User: The target is a bacterial RNA pyrophosphohydrolase: MSIDLKEKKYRKCVGIMILNQEKKILVGKRIDHPSGFWQMPQGGIDNNEEPEEAVWREMKEEIGTNKAKLIKVSEQWISYDIPQKTLNTLPWGKKYIGQTQKWFAFKFTGDNKDIDVGTKNPEFSEWKWAEMSTMVDNIVPFKRDVYSKILKEFKDIF

The starting binder is a nanobody, numbered sequentially along its chain: QVQLVESGGGLVQPGGSLRLSCAASGFAFIKATMNWYRQVPGQGLEWVTSIESDGDTYYADSVKGRFTVSRDNPKSTVSLQMNSLKPEDTGVYYCMAIPDIFDGFFHWGQGTQVTVSS

Structure prediction before any mutation:
Amino acid sequence: MSIDLKEKKYRKCVGIMILNQEKKILVGKRIDHPSGFWQMPQGGIDNNEEPEEAVWREMKEEIGTNKAKLIKVSEQWISYDIPQKTLNTLPWGKKYIGQTQKWFAFKFTGDNKDIDVGTKNPEFSEWKWAEMSTMVDNIVPFKRDVYSKILKEFKDIF
Amino acid sequence: QVQLVESGGGLVQPGGSLRLSCAASGFAFIKATMNWYRQVPGQGLEWVTSIESDGDTYYADSVKGRFTVSRDNPKSTVSLQMNSLKPEDTGVYYCMAIPDIFDGFFHWGQGTQVTVSS
Repeated sequence: MSIDLKEKKYRKCVGIMILNQEKKILVGKRIDHPSGFWQMPQGGIDNNEEPEEAVWREMKEEIGTNKAKLIKVSEQWISYDIPQKTLNTLPWGKKYIGQTQKWFAFKFTGDNKDIDVGTKNPEFSEWKWAEMSTMVDNIVPFKRDVYSKILKEFKDIF
Repeated sequence: QVQLVESGGGLVQPGGSLRLSCAASGFAFIKATMNWYRQVPGQGLEWVTSIESDGDTYYADSVKGRFTVSRDNPKSTVSLQMNSLKPEDTGVYYCMAIPDIFDGFFHWGQGTQVTVSS
């Protein structure tokens, strides 16, 4: 059965790329993934919240600090669909068919000691500064195209 | 480590009630979609109910109006209140977590037995 994709809903989210002085990217190891994928912080935008507000809230919630300076915001929203296997598992109506993300690149202005992934509702078990060249290989496979787009969008800040 | 531990199962007469609980750890519970499934003897796994991170709930037709799912985010628990139980509700009830619906990873509990019998 085919329906008009423009009527399907994408959840609005922000993504966070934080660079250190060596131009390495802050990534977290998802505590809910047994295979240990590494991802940049991201989170949903609350009702009545602008993306610019959401990104600072999510940064604090996920890595425990907001000591960062904004460098660049993505021109477009970058989207991906929920994996079909997941949709098939949920027999009730789908509220969302995917996620659409506005990405924000930052320069980190704190010390490594300021980063604390052990927040109130932790999403990551570990964190590290990762080489740009490892980002696509280390993210969960279905997000690799999105990560390639993000890295291309922000290529000029490296 | 993701952990889901169900409790509250037991033997109950038709028309009775039970309250199941699922204690979760090892993931950001507040962002997760939480689900109950049941294994009925001689049948496959059957979806019973879901509760999304924003509190929206969904029920299988066979349990709607009799079962109520709820979540307690501070305690990282999801509960299933089962009223007006029928022999057809007999089975092993599993808690299932999707910590991030957009990533497609599922985690299952060990299950708790519910028996509805005279």

How does it sit?

Advisor: Every structure and binding effect here is predicted; none of these binders has been made or tested. In CDR3, F102 nestles among target R11, Y80, I82, Y96, G98 and Q99, while D103 forms salt bridges with target R30 and K143. Binder T33, W47, S50, E52 and Y58 surround target W92. Each step is compared with the template, the best design so far.

User: Does the G104->A variant hold on to the target more tightly?

Advisor: Seemingly not; its predicted grip stays similar. In CDR3, glycine only grazes target T86, whereas alanine's methyl meets P83 and K85. The extra contact brings no clear benefit, so the template stays.

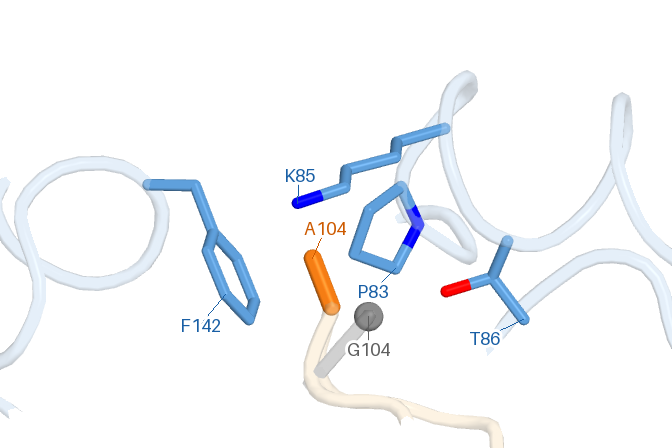
G104->A near target P83, K85 and T86, with the old side chain gray, the new one orange and target residues blue. The close-ups each come from a single predicted structure, whose polar contacts are dashed; only those that persist from model to model count as bonds in the text.

User: Would T33->K be a step backward?

Advisor: Yes, predicted binding worsens sharply. This CDR1 threonine rests against target W92, and with lysine the complex cannot be reliably modelled. A long, charged side chain probably suits that hydrophobic spot poorly.

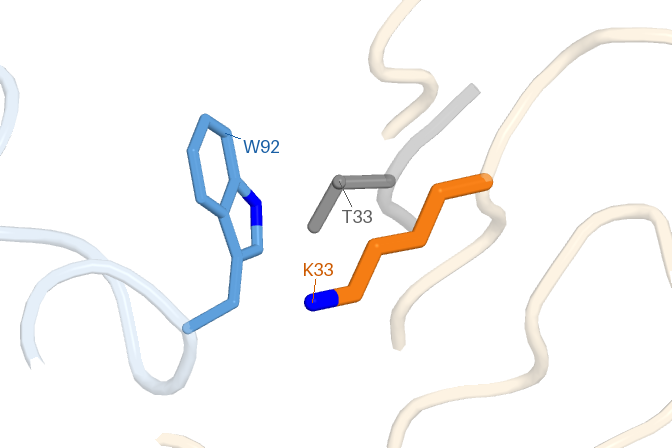
T33->K beside target W92.

User: What consequence does D100->T/F102->W/D103->E/H107->L have?

Advisor: Predicted binding becomes weaker, with no dependable placement. In the template's CDR3, D100 skims target R30, F102 fills its pocket, D103 pairs with R30 and K143, and H107 hydrogen-bonds to the D32 backbone. Tryptophan may be too bulky, and leucine's side chain cannot hydrogen-bond, but no single replacement can be blamed.

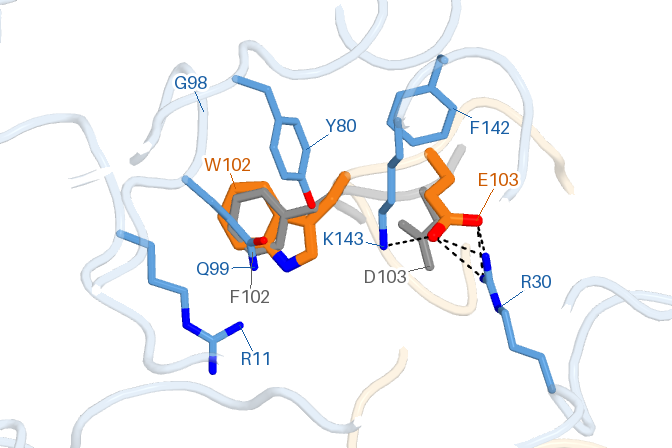
F102->W/D103->E among target R11, R30, Y80 and K143.

User: Does G104->A/F105->Y hold on more tightly?

Advisor: Seemingly not; the computed grip is much the same. Alanine touches target P83 and T86. Tyrosine keeps phenylalanine's contact with H33 but exchanges F37 and V140 for P34, apparently an even trade. The template stands.

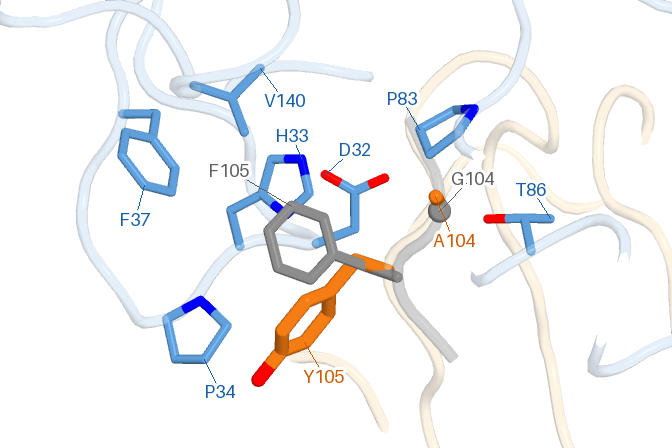
G104->A/F105->Y near target H33, P34, P83 and T86.

User: Would I101->F/F106->L be a setback?

Advisor: No, the prediction is more like standing still. The ring at CDR3 position 101 reaches beyond target I82 to L87, L90 and K94, while the smaller leucine at 106 keeps T89 but loses T86. Gains and losses may cancel, and neither replacement is kept.

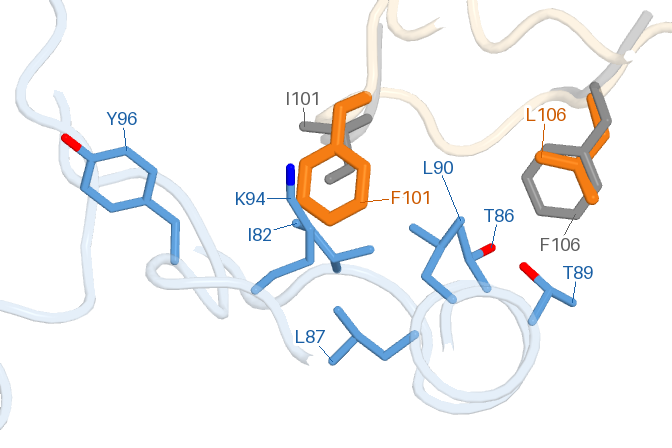
I101->F/F106->L along target I82, T86, T89 and L90.

User: What does F105->Y/F106->I do to binding?

Advisor: Predicted binding becomes stronger, making this the template. Y105 again lies against target H33 and P34, and I106 keeps only T89. Binder I98 now meets T86, D103 meets H33, and the F102 backbone hydrogen-bonds to Y80. A smaller residue at 106 may let the loop settle, though neither replacement is tried alone.

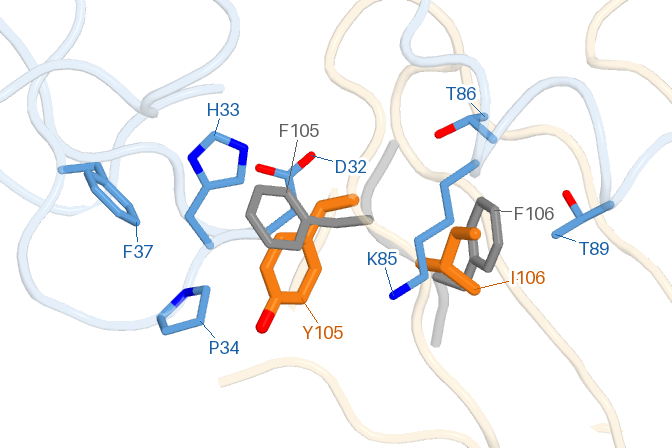
F105->Y/F106->I near target H33, P34, T86 and T89.

User: Does N35->L tighten the hold?

Advisor: Seemingly not; the modelled grip hardly changes. The CDR1 asparagine brushes target L90, whereas leucine leans on W92. Binder T33 and E52 also gain contact with W92, but I98 loses L90 and D103 loses H33, perhaps offsetting that. N35 stays.

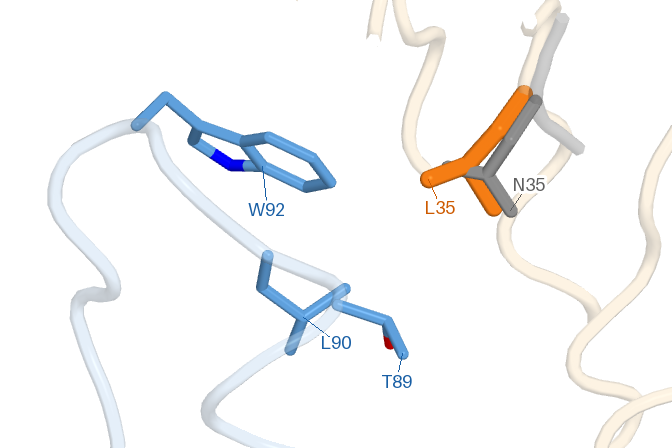
N35->L beside target L90 and W92.

User: Would T33->M/P99->Y/F102->T/G104->T be a step backward?

Advisor: Yes, binding is predicted to worsen greatly, and no trustworthy arrangement emerges. In the template, T33 lightly touches target L90 and W92, P99 rests on D32, F102 occupies its pocket, and the G104 backbone hydrogen-bonds to T86. Losing the large ring at 102 is a plausible cause, among several.

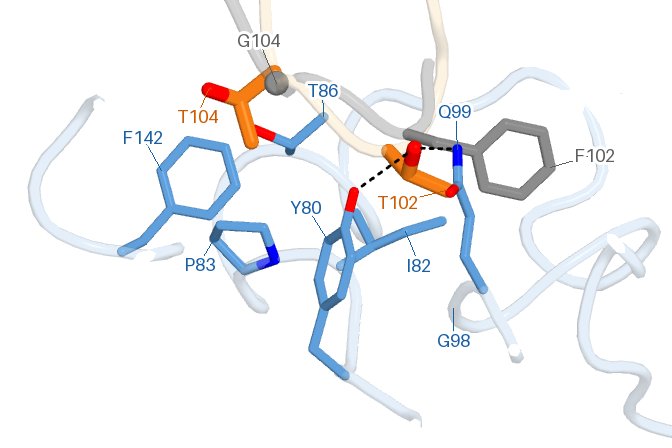
F102->T/G104->T near target Y80, I82, T86 and Q99.

User: What follows from I30->V/N35->G/G104->T/Y105->F?

Advisor: Computed binding becomes weaker. The two CDR1 positions lose their faint contacts with target N121 and L90. F105 regains F37 and V140, but T104 merely skims T86 and F142, without glycine's backbone hydrogen bond. Branched threonine may distort the loop, although this step cannot isolate it.

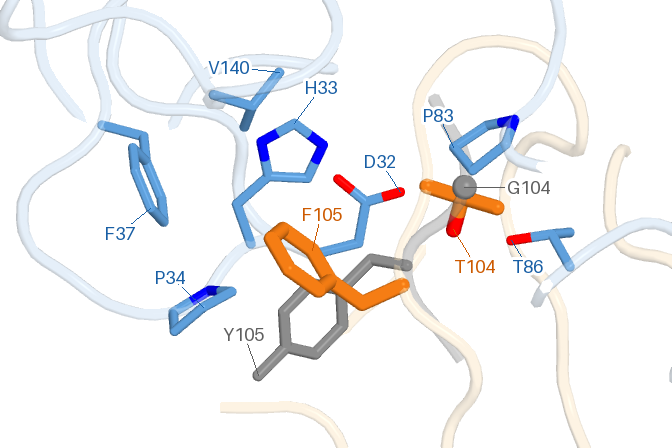
G104->T/Y105->F near target H33, F37, T86 and V140.

User: Does the E52->V/I101->L/D103->E/G104->A variant grip more tightly?

Advisor: Seemingly yes, by prediction, and it becomes the template. E103 keeps the salt bridges to target R30 and K143, adds a hydrogen bond to Q42, and escapes aspartate's closeness to the negative D32. Its extra length may suit this site. A104 touches P83 and F142 while keeping the backbone bond to T86. V52, in CDR2, stays on W92, and L101 keeps I82 but loses L90. Binder D54 and D56 give up salt bridges with K95, yet the four replacements together come out ahead.

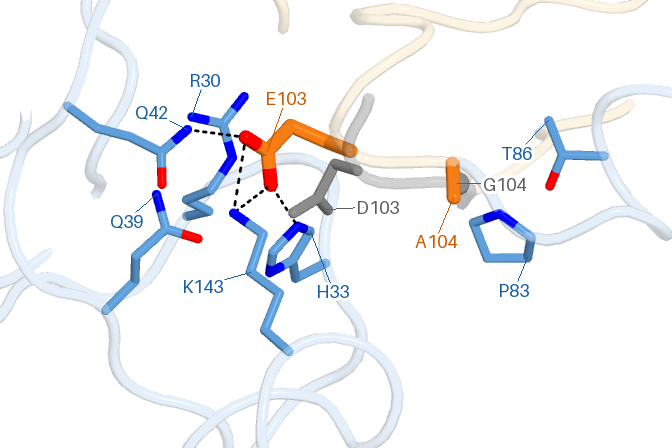
D103->E/G104->A among target R30, Q42, P83, T86 and K143.

User: Would P99->E/L101->W/F102->Y/I106->Y set the binder back?

Advisor: Yes, predicted binding falls steeply, and the binder's position becomes uncertain. The original residues contact target D32, I82, the pocket around Q99, and T89, respectively. Glutamate might repel D32, and three larger side chains might crowd CDR3.

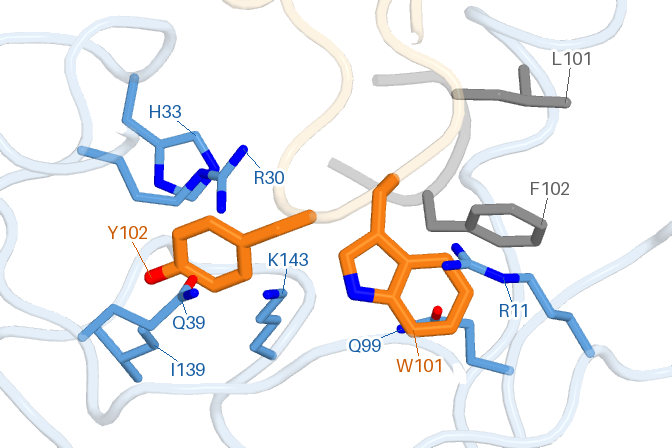
L101->W/F102->Y laid onto the earlier design's pose, near target R11, R30 and Q99.

User: What is the effect of G26->A/N35->D?

Advisor: Modelled binding becomes much weaker. CDR1 position 26 grazes target I31 either way, while position 35 shifts its light touch from L90 to T89. Binder Y37 loses its hydrogen bond to the T89 backbone, I98 loses L90, and Y105 loses F142. A charge beside this largely hydrophobic patch may be costly, though alanine could contribute too.

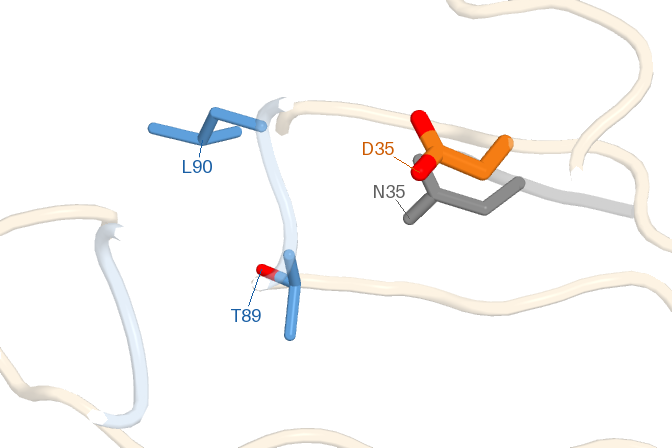
N35->D beside target T89 and L90.

User: Does T33->I give a firmer hold?

Advisor: Seemingly yes; the predicted grip improves, and this becomes the template. Threonine only brushes target L90 and W92, whereas isoleucine fits against both. It keeps threonine's branching but replaces the hydroxyl with hydrocarbon, which probably suits these nonpolar neighbours, unlike lysine's charge.

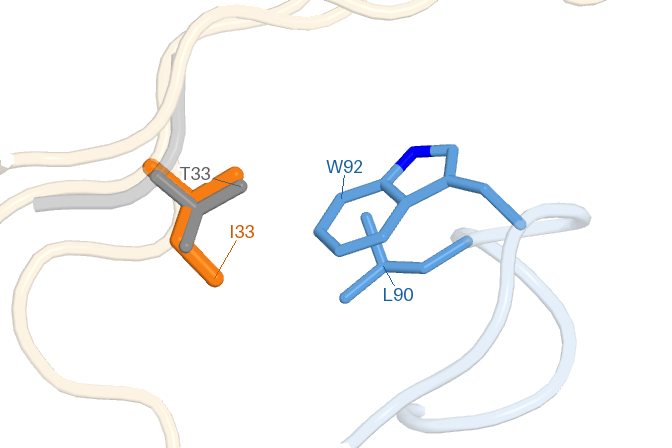
T33->I beside target L90 and W92.

User: Would G26->S/Y58->F/E103->D/Y105->M be a step backward?

Advisor: Yes, binding is expected to worsen markedly. S26 still grazes target I31, and F58 in CDR2 still touches W92. D103 keeps both salt bridges but loses the hydrogen bonds to H33 and Q42 and sits near D32's like charge. M105 retains H33 while losing P34, V140 and F142. These CDR3 losses are the likeliest explanation.

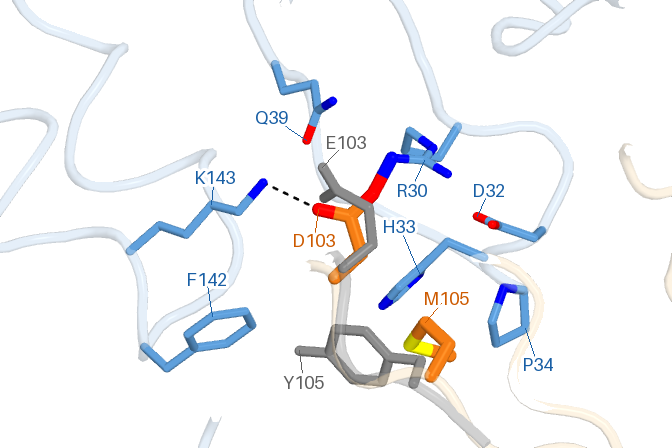
E103->D/Y105->M near target R30, D32, H33 and F142.

User: What consequence does V52->I/L101->G have?

Advisor: Predicted binding becomes far weaker. I52 touches target W92 as valine does, but G101 scarcely reaches I82, where leucine rests. Binder E103 also loses Q42, and Y105 loses F142. Glycine probably leaves a gap and loosens CDR3, though its effect is not isolated.

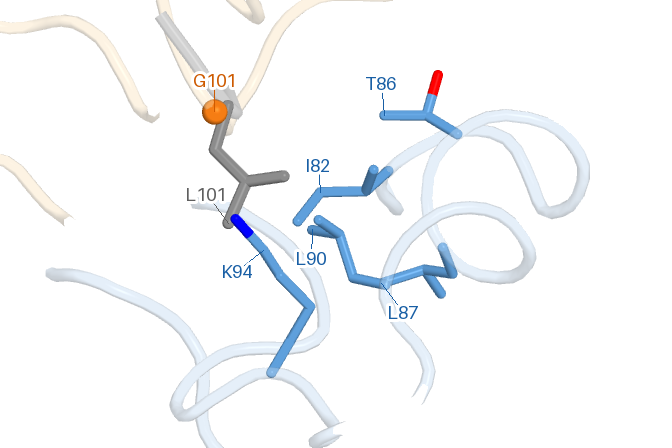
L101->G near target I82, L87 and L90.

User: Which design is best overall?

Advisor: The template carrying T33->I/E52->V/I101->L/D103->E/G104->A/F105->Y/F106->I, predicted to bind far better than the start, with a confidently modelled interface: QVQLVESGGGLVQPGGSLRLSCAASGFAFIKAIMNWYRQVPGQGLEWVTSIVSDGDTYYADSVKGRFTVSRDNPKSTVSLQMNSLKPEDTGVYYCMAIPDLFEAYIHWGQGTQVTVSS

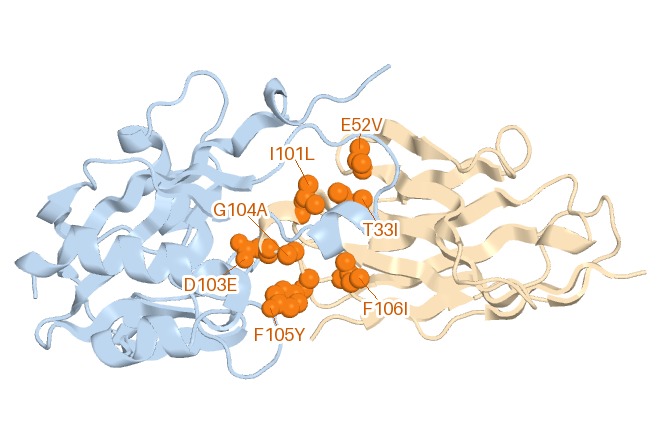
The final complex, with the target pale blue, the binder pale orange and side chains that differ from the start as orange spheres.

User: What does this target want from a binder?

Advisor: The predictions favor a largely nonpolar cradle for target L90 and W92, built from binder I33, W47, S50, V52, Y58 and I98, with Y37 bonding to the T89 backbone. Isoleucine at 33 is the only gain traced to a single replacement.

In CDR3, they favor a hydrophobic residue at 101 against target I82, phenylalanine in the pocket at 102, and an acid at 103, apparently best glutamate, for R30 and K143. Position 104 suits a small residue whose backbone reaches T86, 105 an aromatic ring against H33 and P34, and 106 a moderate hydrophobe against T89.

They disfavor lysine at 33. On weaker evidence, from combined replacements, they also argue against aspartate at 35, glycine at 101, threonine at 104, methionine at 105, and replacing P99 or F102.